# Tuning a nanobody against protein yippee-like At3g55890

The target was protein yippee-like At3g55890 from Camellia sinensis.

Target sequence: MWDGREMLYPDTLMVTFNQTTAAHFFLCCQCSTLLVLVKDLMHLIPDIMINAGIFQNVVNVDVAGEAHYRAEDANVVTDVNCKGCRKLLGWKFVFVPVQTKEVQTGRFLLHLKKLLRWDINDEPVENA

Starting nanobody, numbered sequentially along its chain: QVQLVESGGGSVQAGGSLRLSCAASGRTSGLPIMAWFRQAPGKERENVAVIVRSGGLTYYAESVKGRFTISRDNAKNTVYLQMNSLKPEDTAVYYCAAVEVDDPNDPNSPTETYWGQGTQVTVSS

Here is the predicted structure of the unmutated complex.
Amino acid sequence: MWDGREMLYPDTLMVTFNQTTAAHFFLCCQCSTLLVLVKDLMHLIPDIMINAGIFQNVVNVDVAGEAHYRAEDANVVTDVNCKGCRKLLGWKFVFVPVQTKEVQTGRFLLHLKKLLRWDINDEPVENA
Amino acid sequence: QVQLVESGGGSVQAGGSLRLSCAASGRTSGLPIMAWFRQAPGKERENVAVIVRSGGLTYYAESVKGRFTISRDNAKNTVYLQMNSLKPEDTAVYYCAAVEVDDPNDPNSPTETYWGQGTQVTVSS
């Protein structure tokens, strides 16, 4: 099964997924750039003010460099922007000193209101 | 690829001070984050403090705020933990950690965390 981590065009740094399987995606709500598979949503954060998901294997994003690292509690995080339109989507957990099943180093927190859920055979769904 | 060697541990009376050092060697060009952890007997390892290379960003566990100070010397690839006003509950093995960020152009590039072997700190009442 395709996991979305391979680069098809090294000079563009854009990633596509194998479309021969029935898959569900999250897209950037602004430009429809493909960001992550639904199966890679690890945890929903129930806080109504945050309304976010913890994801793995996010593609087609820019992760801000070391100069932009900041603390969220004990965690070192940095901004994650859509590569297609530069919309701020959330952050990457660069270092999580005390990992849980949900929050681990290398995972992403993406705000759900900035995503559209898309099924290959259906129209995009709001509030991904 | 990265070795961490802690030093500066020992025994002190409550109220005393110690300064821990952790020297990184090997391939150290990609160590943006260094940290201290501790583990007391029969307890889970806990984060004590975190420091980033680029900007003076520090984090401290609530139990050590105001008493401990993390710092680093990037030229020496060394992180320090100044421990003041020590309490018996600070008794633990202290571990240094360093985080390597591999490829900044790949958002899913793995990070590696390296650990030292630890140094004992004992605070007697």
């Amino acid at each position: 099964m395709w996991d979305g981590r391979e680069m098809l065009y090294p000079d563009t740094l854009m990633v596509t997924f194998n479309q021969t399987t029935a898959a569900h995606f999250f897209l950037c709500c602004q430009c429809s750039t493909l960001l992550v598979l639904v199966k890679d949503l690890m945890h929903l954060i129930p806080d109504i003010m945050i309304n976010a998901g913890i994801f793995q294997n996010v593609v087609n994003v820019d992760v801000a460099g070391e100069a932009h690292y900041r603390a969220e509690d004990a965690n070192v995080v940095t901004d994650v922007n859509c590569k297609g339109c530069r919309k701020l989507l959330g952050w990457k957990f660069v270092f999580v000193p005390v990992q849980t099943k949900e929050v681990q180093t290398g995972r992403f927190l993406l705000h759900l209101k900035k995503l559209l859920r898309w099924d290959i055979n259906d129209e995009p769904v709001e509030n991904a | 690829q990265v070795q961490l060697v802690e030093s500066g541990g020992g025994s002190v009376q409550a109220g005393g001070s110690l300064r821990l050092s952790c020297a990184a060697s090997g391939r150290t060009s990609g160590l943006p984050i260094m940290a201290w952890f501790r583990q007391a007997p029969g307890k889970e390892r806990e984060n004590v403090a975190v420091i980033v290379r680029s900007g003076g960003l520090t984090y401290y566990a609530e139990s050590v705020k105001g008493r401990f100070t993390i710092s680093r010397d990037n030229a020496k690839n060394t992180v320090y933990l100044q421990m003041n006003s020590l309490k018996p509950e600070d008794t633990a093995v202290y571990y240094c950690a360093a985080v390597e960020v591999d490829d900044p152009n790949d958002p899913n590039s793995p990070t590696e965390t390296y650990w030292g072997q630890g140094t004992q700190v004992t605070v007697s009442s």

All structures and binding effects described here were computed, not measured.

## CDR2 and the CDR3 loop

The first step was S54G, in CDR2, where the binder's Ser54 only brushed the target's Glu66. The variant ranked about the same. Glycine made no lasting contact, which suggested that the serine had contributed little. The starting sequence remained the working design.

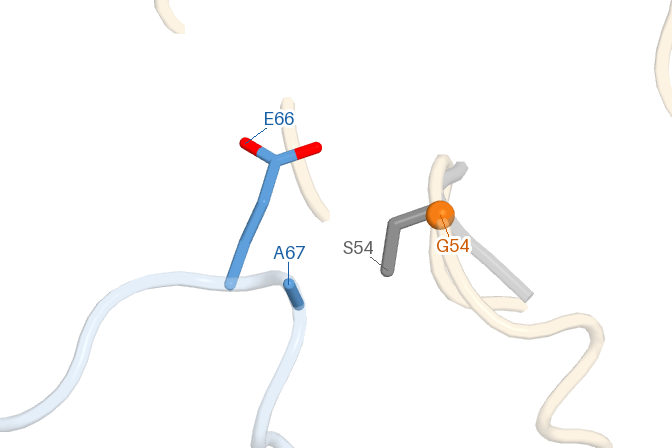
S54G near target Glu66 and Ala67, with the old side chain gray, the new one orange and target residues blue. Dashes in these pictures mark polar contacts in a single prediction; the description keeps to bonds found in a majority of the models.

The second step combined V50I and P107Y. The binder's Val50, in CDR2, lay against target Phe95. Its Pro107, in CDR3, rested on target Val61 and Phe108 and made a backbone hydrogen bond to Lys92. This variant was a poorer predicted binder and was dropped. Ile50 kept Phe95 and added target Val76, but Tyr107 only grazed Val63 and Lys92, and the binder's Asn108 lost its hydrogen bond to the target backbone. Proline restricts backbone shape, so replacing it may have unsettled the loop, although V50I could have shared the blame.

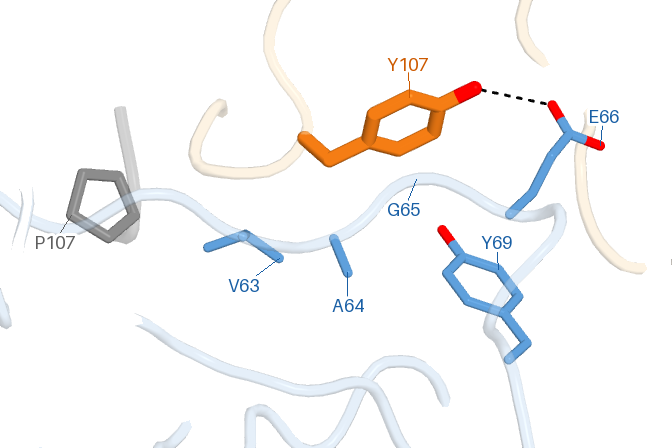
P107Y near target Val63, Glu66 and Tyr69, with the old binder laid onto the new pose.

Next, P107Y was paired with N108H. Beside the proline, the binder's Asn108 touched target Asn57 and hydrogen-bonded to the backbone of Val58. The pair ranked far worse and was discarded. No reliable binding arrangement emerged, so new contacts could not be read. Two bulky rings had plausibly disrupted a segment that depended on close backbone fit.

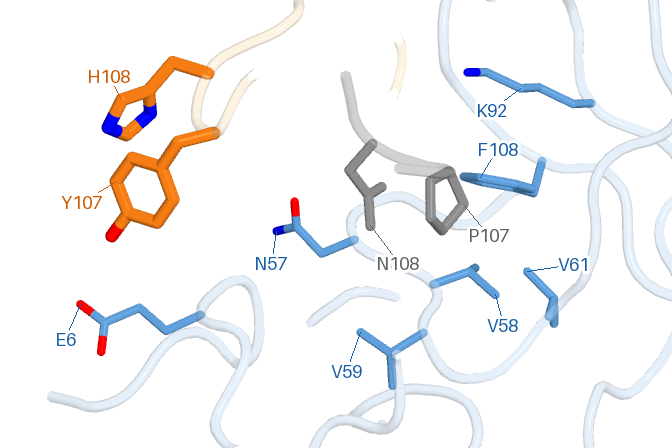
P107Y and N108H laid onto the earlier design's pose, near target Asn57, Val58, Val61 and Lys92.

## Around the target's Val94 and Phe95

The fourth step, I33V, shortened a CDR1 side chain nestled among target Tyr69, Val76, Val94 and Phe95. It was expected to reduce affinity, and Ile33 stayed. Valine still reached Val76 and Phe95 but lost Tyr69 and Val94, while the binder's Val52 picked up Tyr69. Isoleucine's extra carbon apparently helped fill this hydrophobic patch.

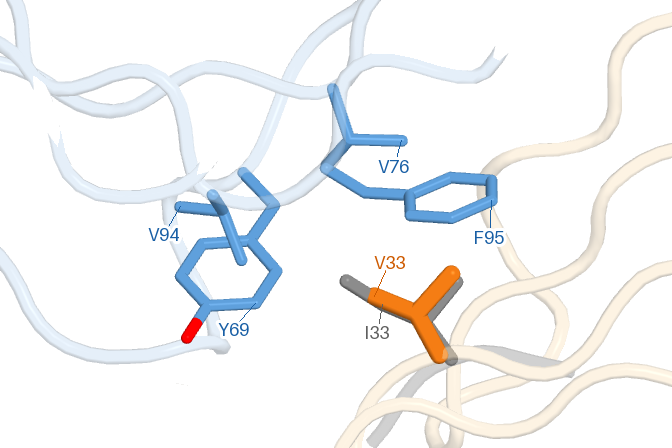
I33V among target Tyr69, Val76, Val94 and Phe95.

Step five was T111I in CDR3, where the binder's threonine lightly touched target Val94 and Thr105. The variant ranked better and became the working design. Ile111 sat firmly against both residues. It kept threonine's branched shape while exchanging the hydroxyl for a larger hydrocarbon group, which likely suited the nonpolar surface.

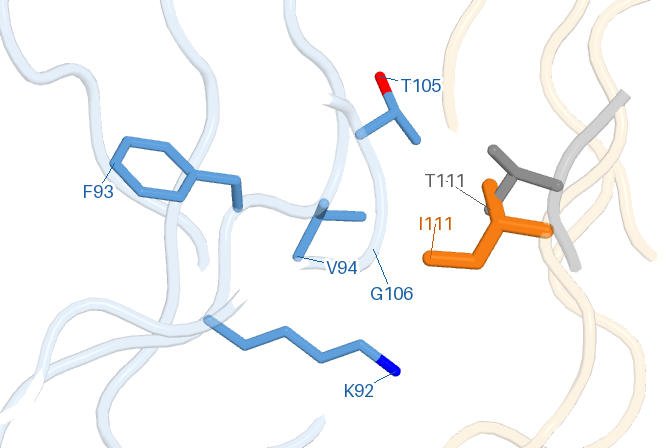
T111I beside target Lys92, Val94 and Thr105.

## The edges near the target's Glu66 and Val63

S54G was then tried on the new background, where the binder's Ser54 skimmed target Glu66 and Ala67. Predicted binding was essentially unchanged, and the mutation was not kept. Glycine again had no persistent partner, consistent with a peripheral position.

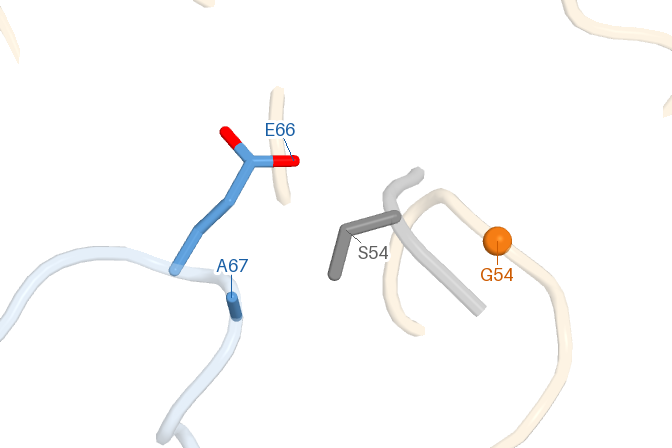
S54G beside target Glu66 and Ala67.

The seventh step joined S54G to S109F. Ser54 had the same faint contacts, and the binder's Ser109, in CDR3, just reached target Lys92. Together they gave a better predicted binder, and both entered the working design. Gly54 remained free of the target, while Phe109 lay against Val63 and Lys92. Since S54G alone had been neutral, the gain probably came from phenylalanine, whose ring can cover both a valine and the hydrocarbon stem of a lysine.

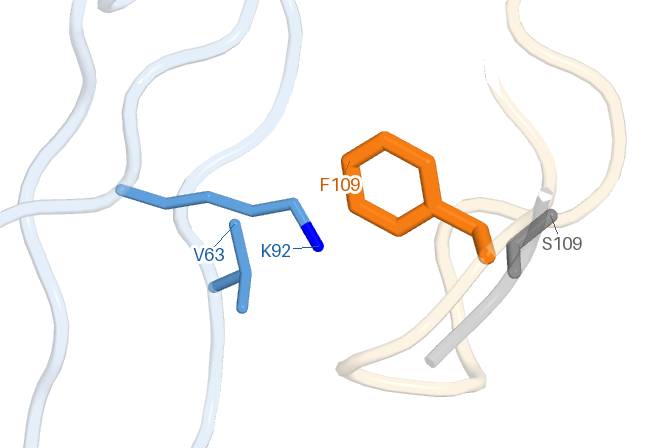
S109F with target Val63 and Lys92.

## CDR3 along the target's strands

Step eight combined P107Y and N108M. The binder's Pro107 touched target Val61 and bonded through its backbone to Lys92, while Asn108 engaged Asn57 and the Val58 backbone. The mutations were expected to hurt greatly and were rejected. The position of the binder could not be modelled with confidence. Methionine lacks asparagine's hydrogen-bonding amide, so the loop may have lost a polar anchor along with its proline.

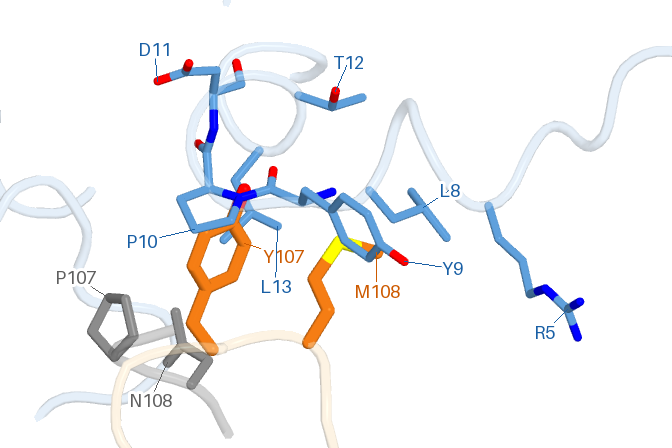
P107Y and N108M laid onto the earlier design's pose, near target Arg5, Leu8, Tyr9 and Pro10.

V99I and F109M followed, both in CDR3. The binder's Val99 leaned on target Phe95, and Phe109 covered Val63 and Lys92. This pair ranked far worse, leaving the working design intact. Ile99 retained Phe95, but Met109 lost Val63 and scarcely met Lys92, and the binder's Leu57 came away from target Val76. A flexible chain may have been a poor substitute for a flat ring, though crowding by Ile99 could not be excluded.

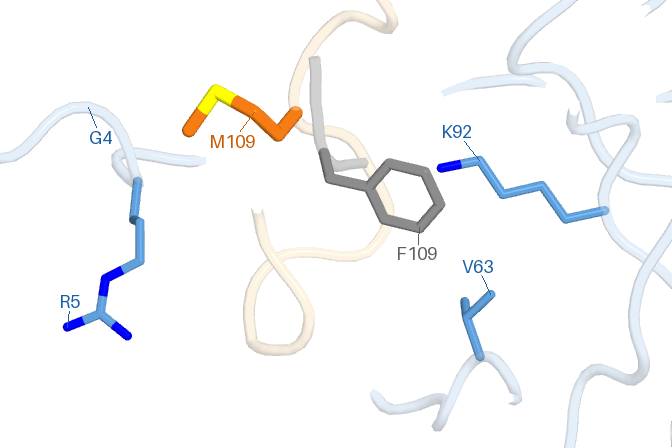
F109M near target Val63 and Lys92.

## The target's Ala71 loop region and the opposite flank

The tenth step made G30N in CDR1 and Y59L in CDR2. The binder's Gly30 had no stable target contact, and Tyr59 lay over target Asp73 and Ala74. The pair was expected to enhance affinity, and both mutations were carried forward. Asn30 also stayed clear of the target, while Leu59 settled on Ala71, a contact that the binder's Leu57 gave up. Leucine may have fitted that small nonpolar residue well, but the contacts did not clearly explain the gain, and neither mutation was tested alone.

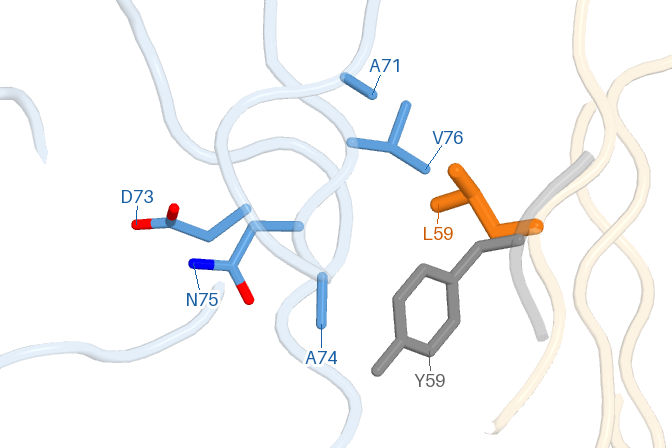
Y59L near target Ala71, Asp73 and Ala74.

Then came L59M with P107M, replacing the binder's leucine on target Ala71 and its proline at Val61 and Lys92. The result ranked worse and was set aside. Met59 reached Ala71, Ala74 and Asn75, but Met107 only brushed target Val58, Val59 and Phe108 and lacked the bond to Lys92. The binder's Phe109 also lost its hold on Val63 and Lys92. Disturbance of CDR3 seemed to outweigh any added contact in CDR2.

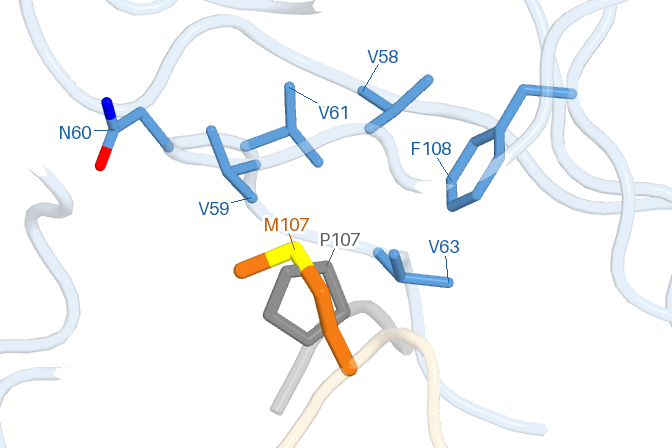
P107M near target Val58, Val59, Val61 and Phe108.

## The target's Glu66, Tyr69 and Val94

Step twelve paired P32R with I111L. The binder's Pro32, in CDR1, rested against target Glu66 and Tyr69, and Ile111 against Val94 and Thr105. A far poorer predicted binder resulted, and neither mutation was kept. Arg32 formed a salt bridge with Glu66, and the binder's Gly54 gained a backbone hydrogen bond to it. However, Arg32 lost Tyr69, and Leu111 lost Val94. Exposed polar bonds compete with water and may not have repaid the lost packing.

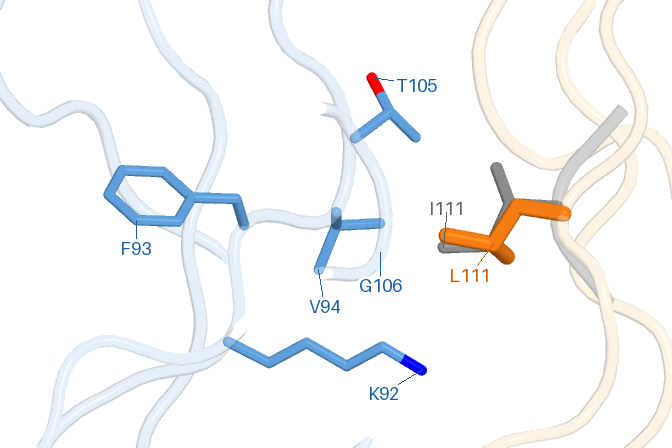
I111L beside target Val94 and Thr105.

V101R changed a CDR3 valine that sat at the fringe of target Tyr69 and Val94. On its own it was expected to reduce affinity sharply, so Val101 stayed. Arginine made only a glancing contact with Tyr69. Elsewhere, the binder's Phe109 left target Val63 and Lys92, and Ile111 left Val94. The long, charged side chain probably displaced the loop, suggesting that a residue with little direct contact could still support its neighbors.

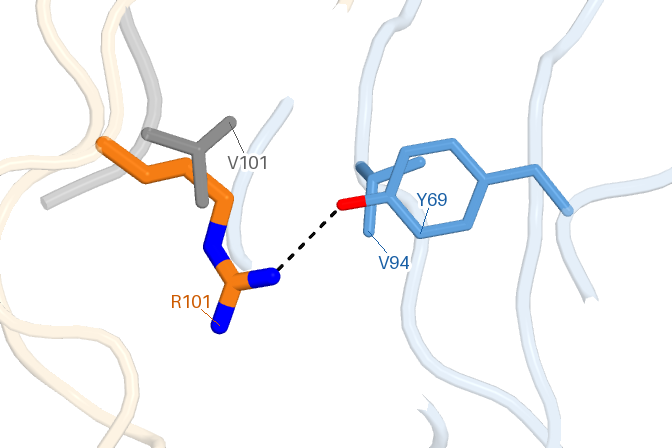
V101R near target Tyr69 and Val94.

The fourteenth step combined R53K in CDR2 with T113N in CDR3. The binder's Arg53 lay against target Glu66 and formed a salt bridge with it, while Thr113 grazed Phe95. The variant ranked far worse and was not adopted. Lys53 kept the charge but lost the bridge, and Asn113 remained in faint contact with Phe95. Arginine's reach and broad guanidinium group likely suited the glutamate better, although an effect of T113N remained possible.

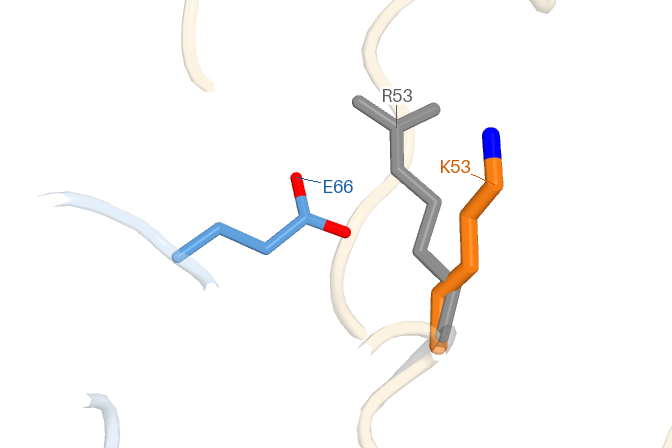
R53K beside target Glu66.

## Binder positions 107 to 109 and 59

P107I and N108K came next. The binder's Pro107 still held target Val61 and Lys92, and Asn108 now hydrogen-bonded to the backbones of both Asn57 and Val58. The pair was expected to hurt badly and was dropped. Ile107 only skimmed target Asn57 and Val59, Lys108 found no regular partner, and the binder's Phe109 and Ile111 both lost packing. A new salt bridge from binder Asp102 to target Lys92 apparently could not compensate for the rearranged loop.

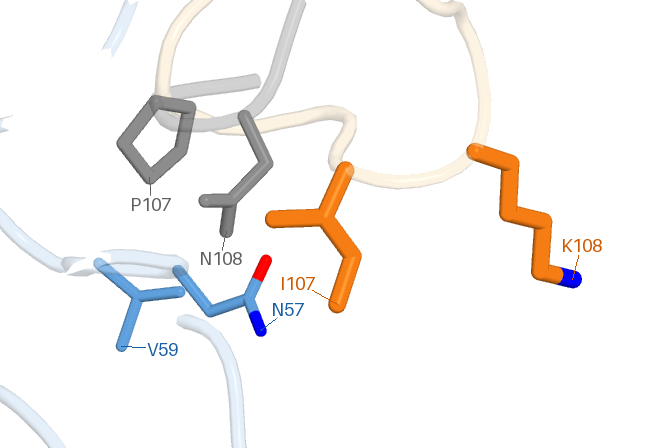
P107I and N108K near target Asn57 and Val59, with the old binder laid onto the new pose.

Step sixteen, L59Y with F109S, restored two starting residues in place of the leucine on target Ala71 and the phenylalanine on Val63 and Lys92. It ranked worse, so the working design stood. Tyr59 returned to target Asp73 and Ala74, and Ser109 was left with a weak touch on Lys92. This agreed with the earlier gains but did not separate the two positions.

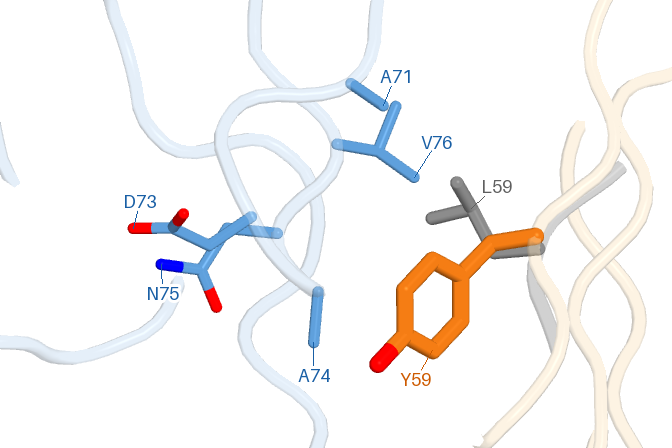
L59Y near target Ala71, Asp73 and Ala74.

N108K was then combined with F109E, replacing the binder's amide bonded to the backbone of target Asn57 and Val58, and its ring on Val63 and Lys92. The variant was a much poorer predicted binder and was rejected. Neither new residue held on to the target. The binder's Pro107 also lost its bond to Lys92, and Ile111 lost Val94. Glutamate might have paired with Lys92, but a nearby opposite charge seemed no replacement for a well-seated loop.

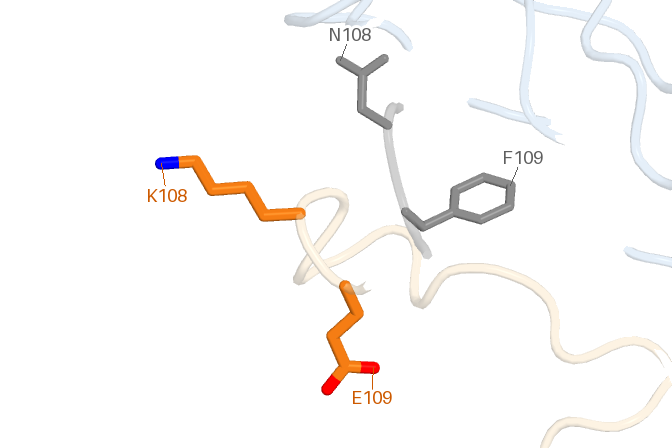
N108K and F109E with the old binder laid onto the new pose, and no target residue close enough to be drawn.

## What the target wanted from a binder

The best design came from step ten and carried G30N, S54G, Y59L, S109F and T111I. It ranked far better than the start, and its interface was predicted with confidence.

Final sequence: QVQLVESGGGSVQAGGSLRLSCAASGRTSNLPIMAWFRQAPGKERENVAVIVRGGGLTLYAESVKGRFTISRDNAKNTVYLQMNSLKPEDTAVYYCAAVEVDDPNDPNFPIETYWGQGTQVTVSS

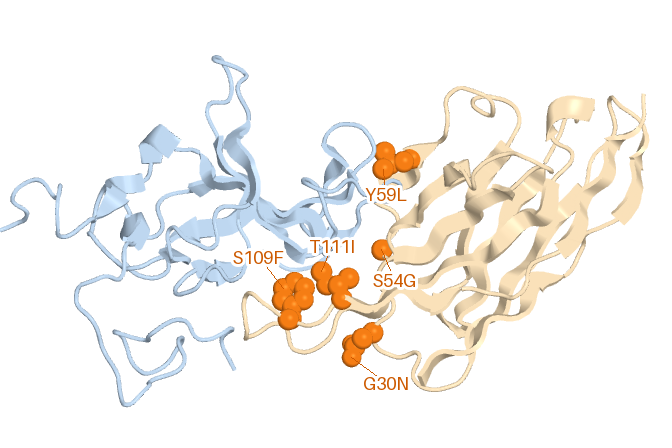
The final complex, with the target pale blue, the binder pale orange and side chains that differ from the start as orange spheres.

The predictions favored closely fitting hydrophobic side chains around the target's Val94 and Phe95. Binder Ile33 outranked valine and Ile111 outranked threonine, while Phe37, Val50 and Val99 also surrounded Phe95. An aromatic ring at binder position 109 suited target Val63 and Lys92. Leu59 against target Ala71 was favored more tentatively, and position 54 accepted either serine or glycine.

The favored polar contacts were specific: binder Arg53 with target Glu66, Asn108 with the backbone of Asn57 and Val58, and the Pro107 backbone with Lys92. Every variant replacing one of these binder residues ranked lower, though each carried a second mutation. The predictions argued against disturbing the Pro107 and Asn108 segment, placing arginine at position 101, or trading snug nonpolar packing for a new salt bridge.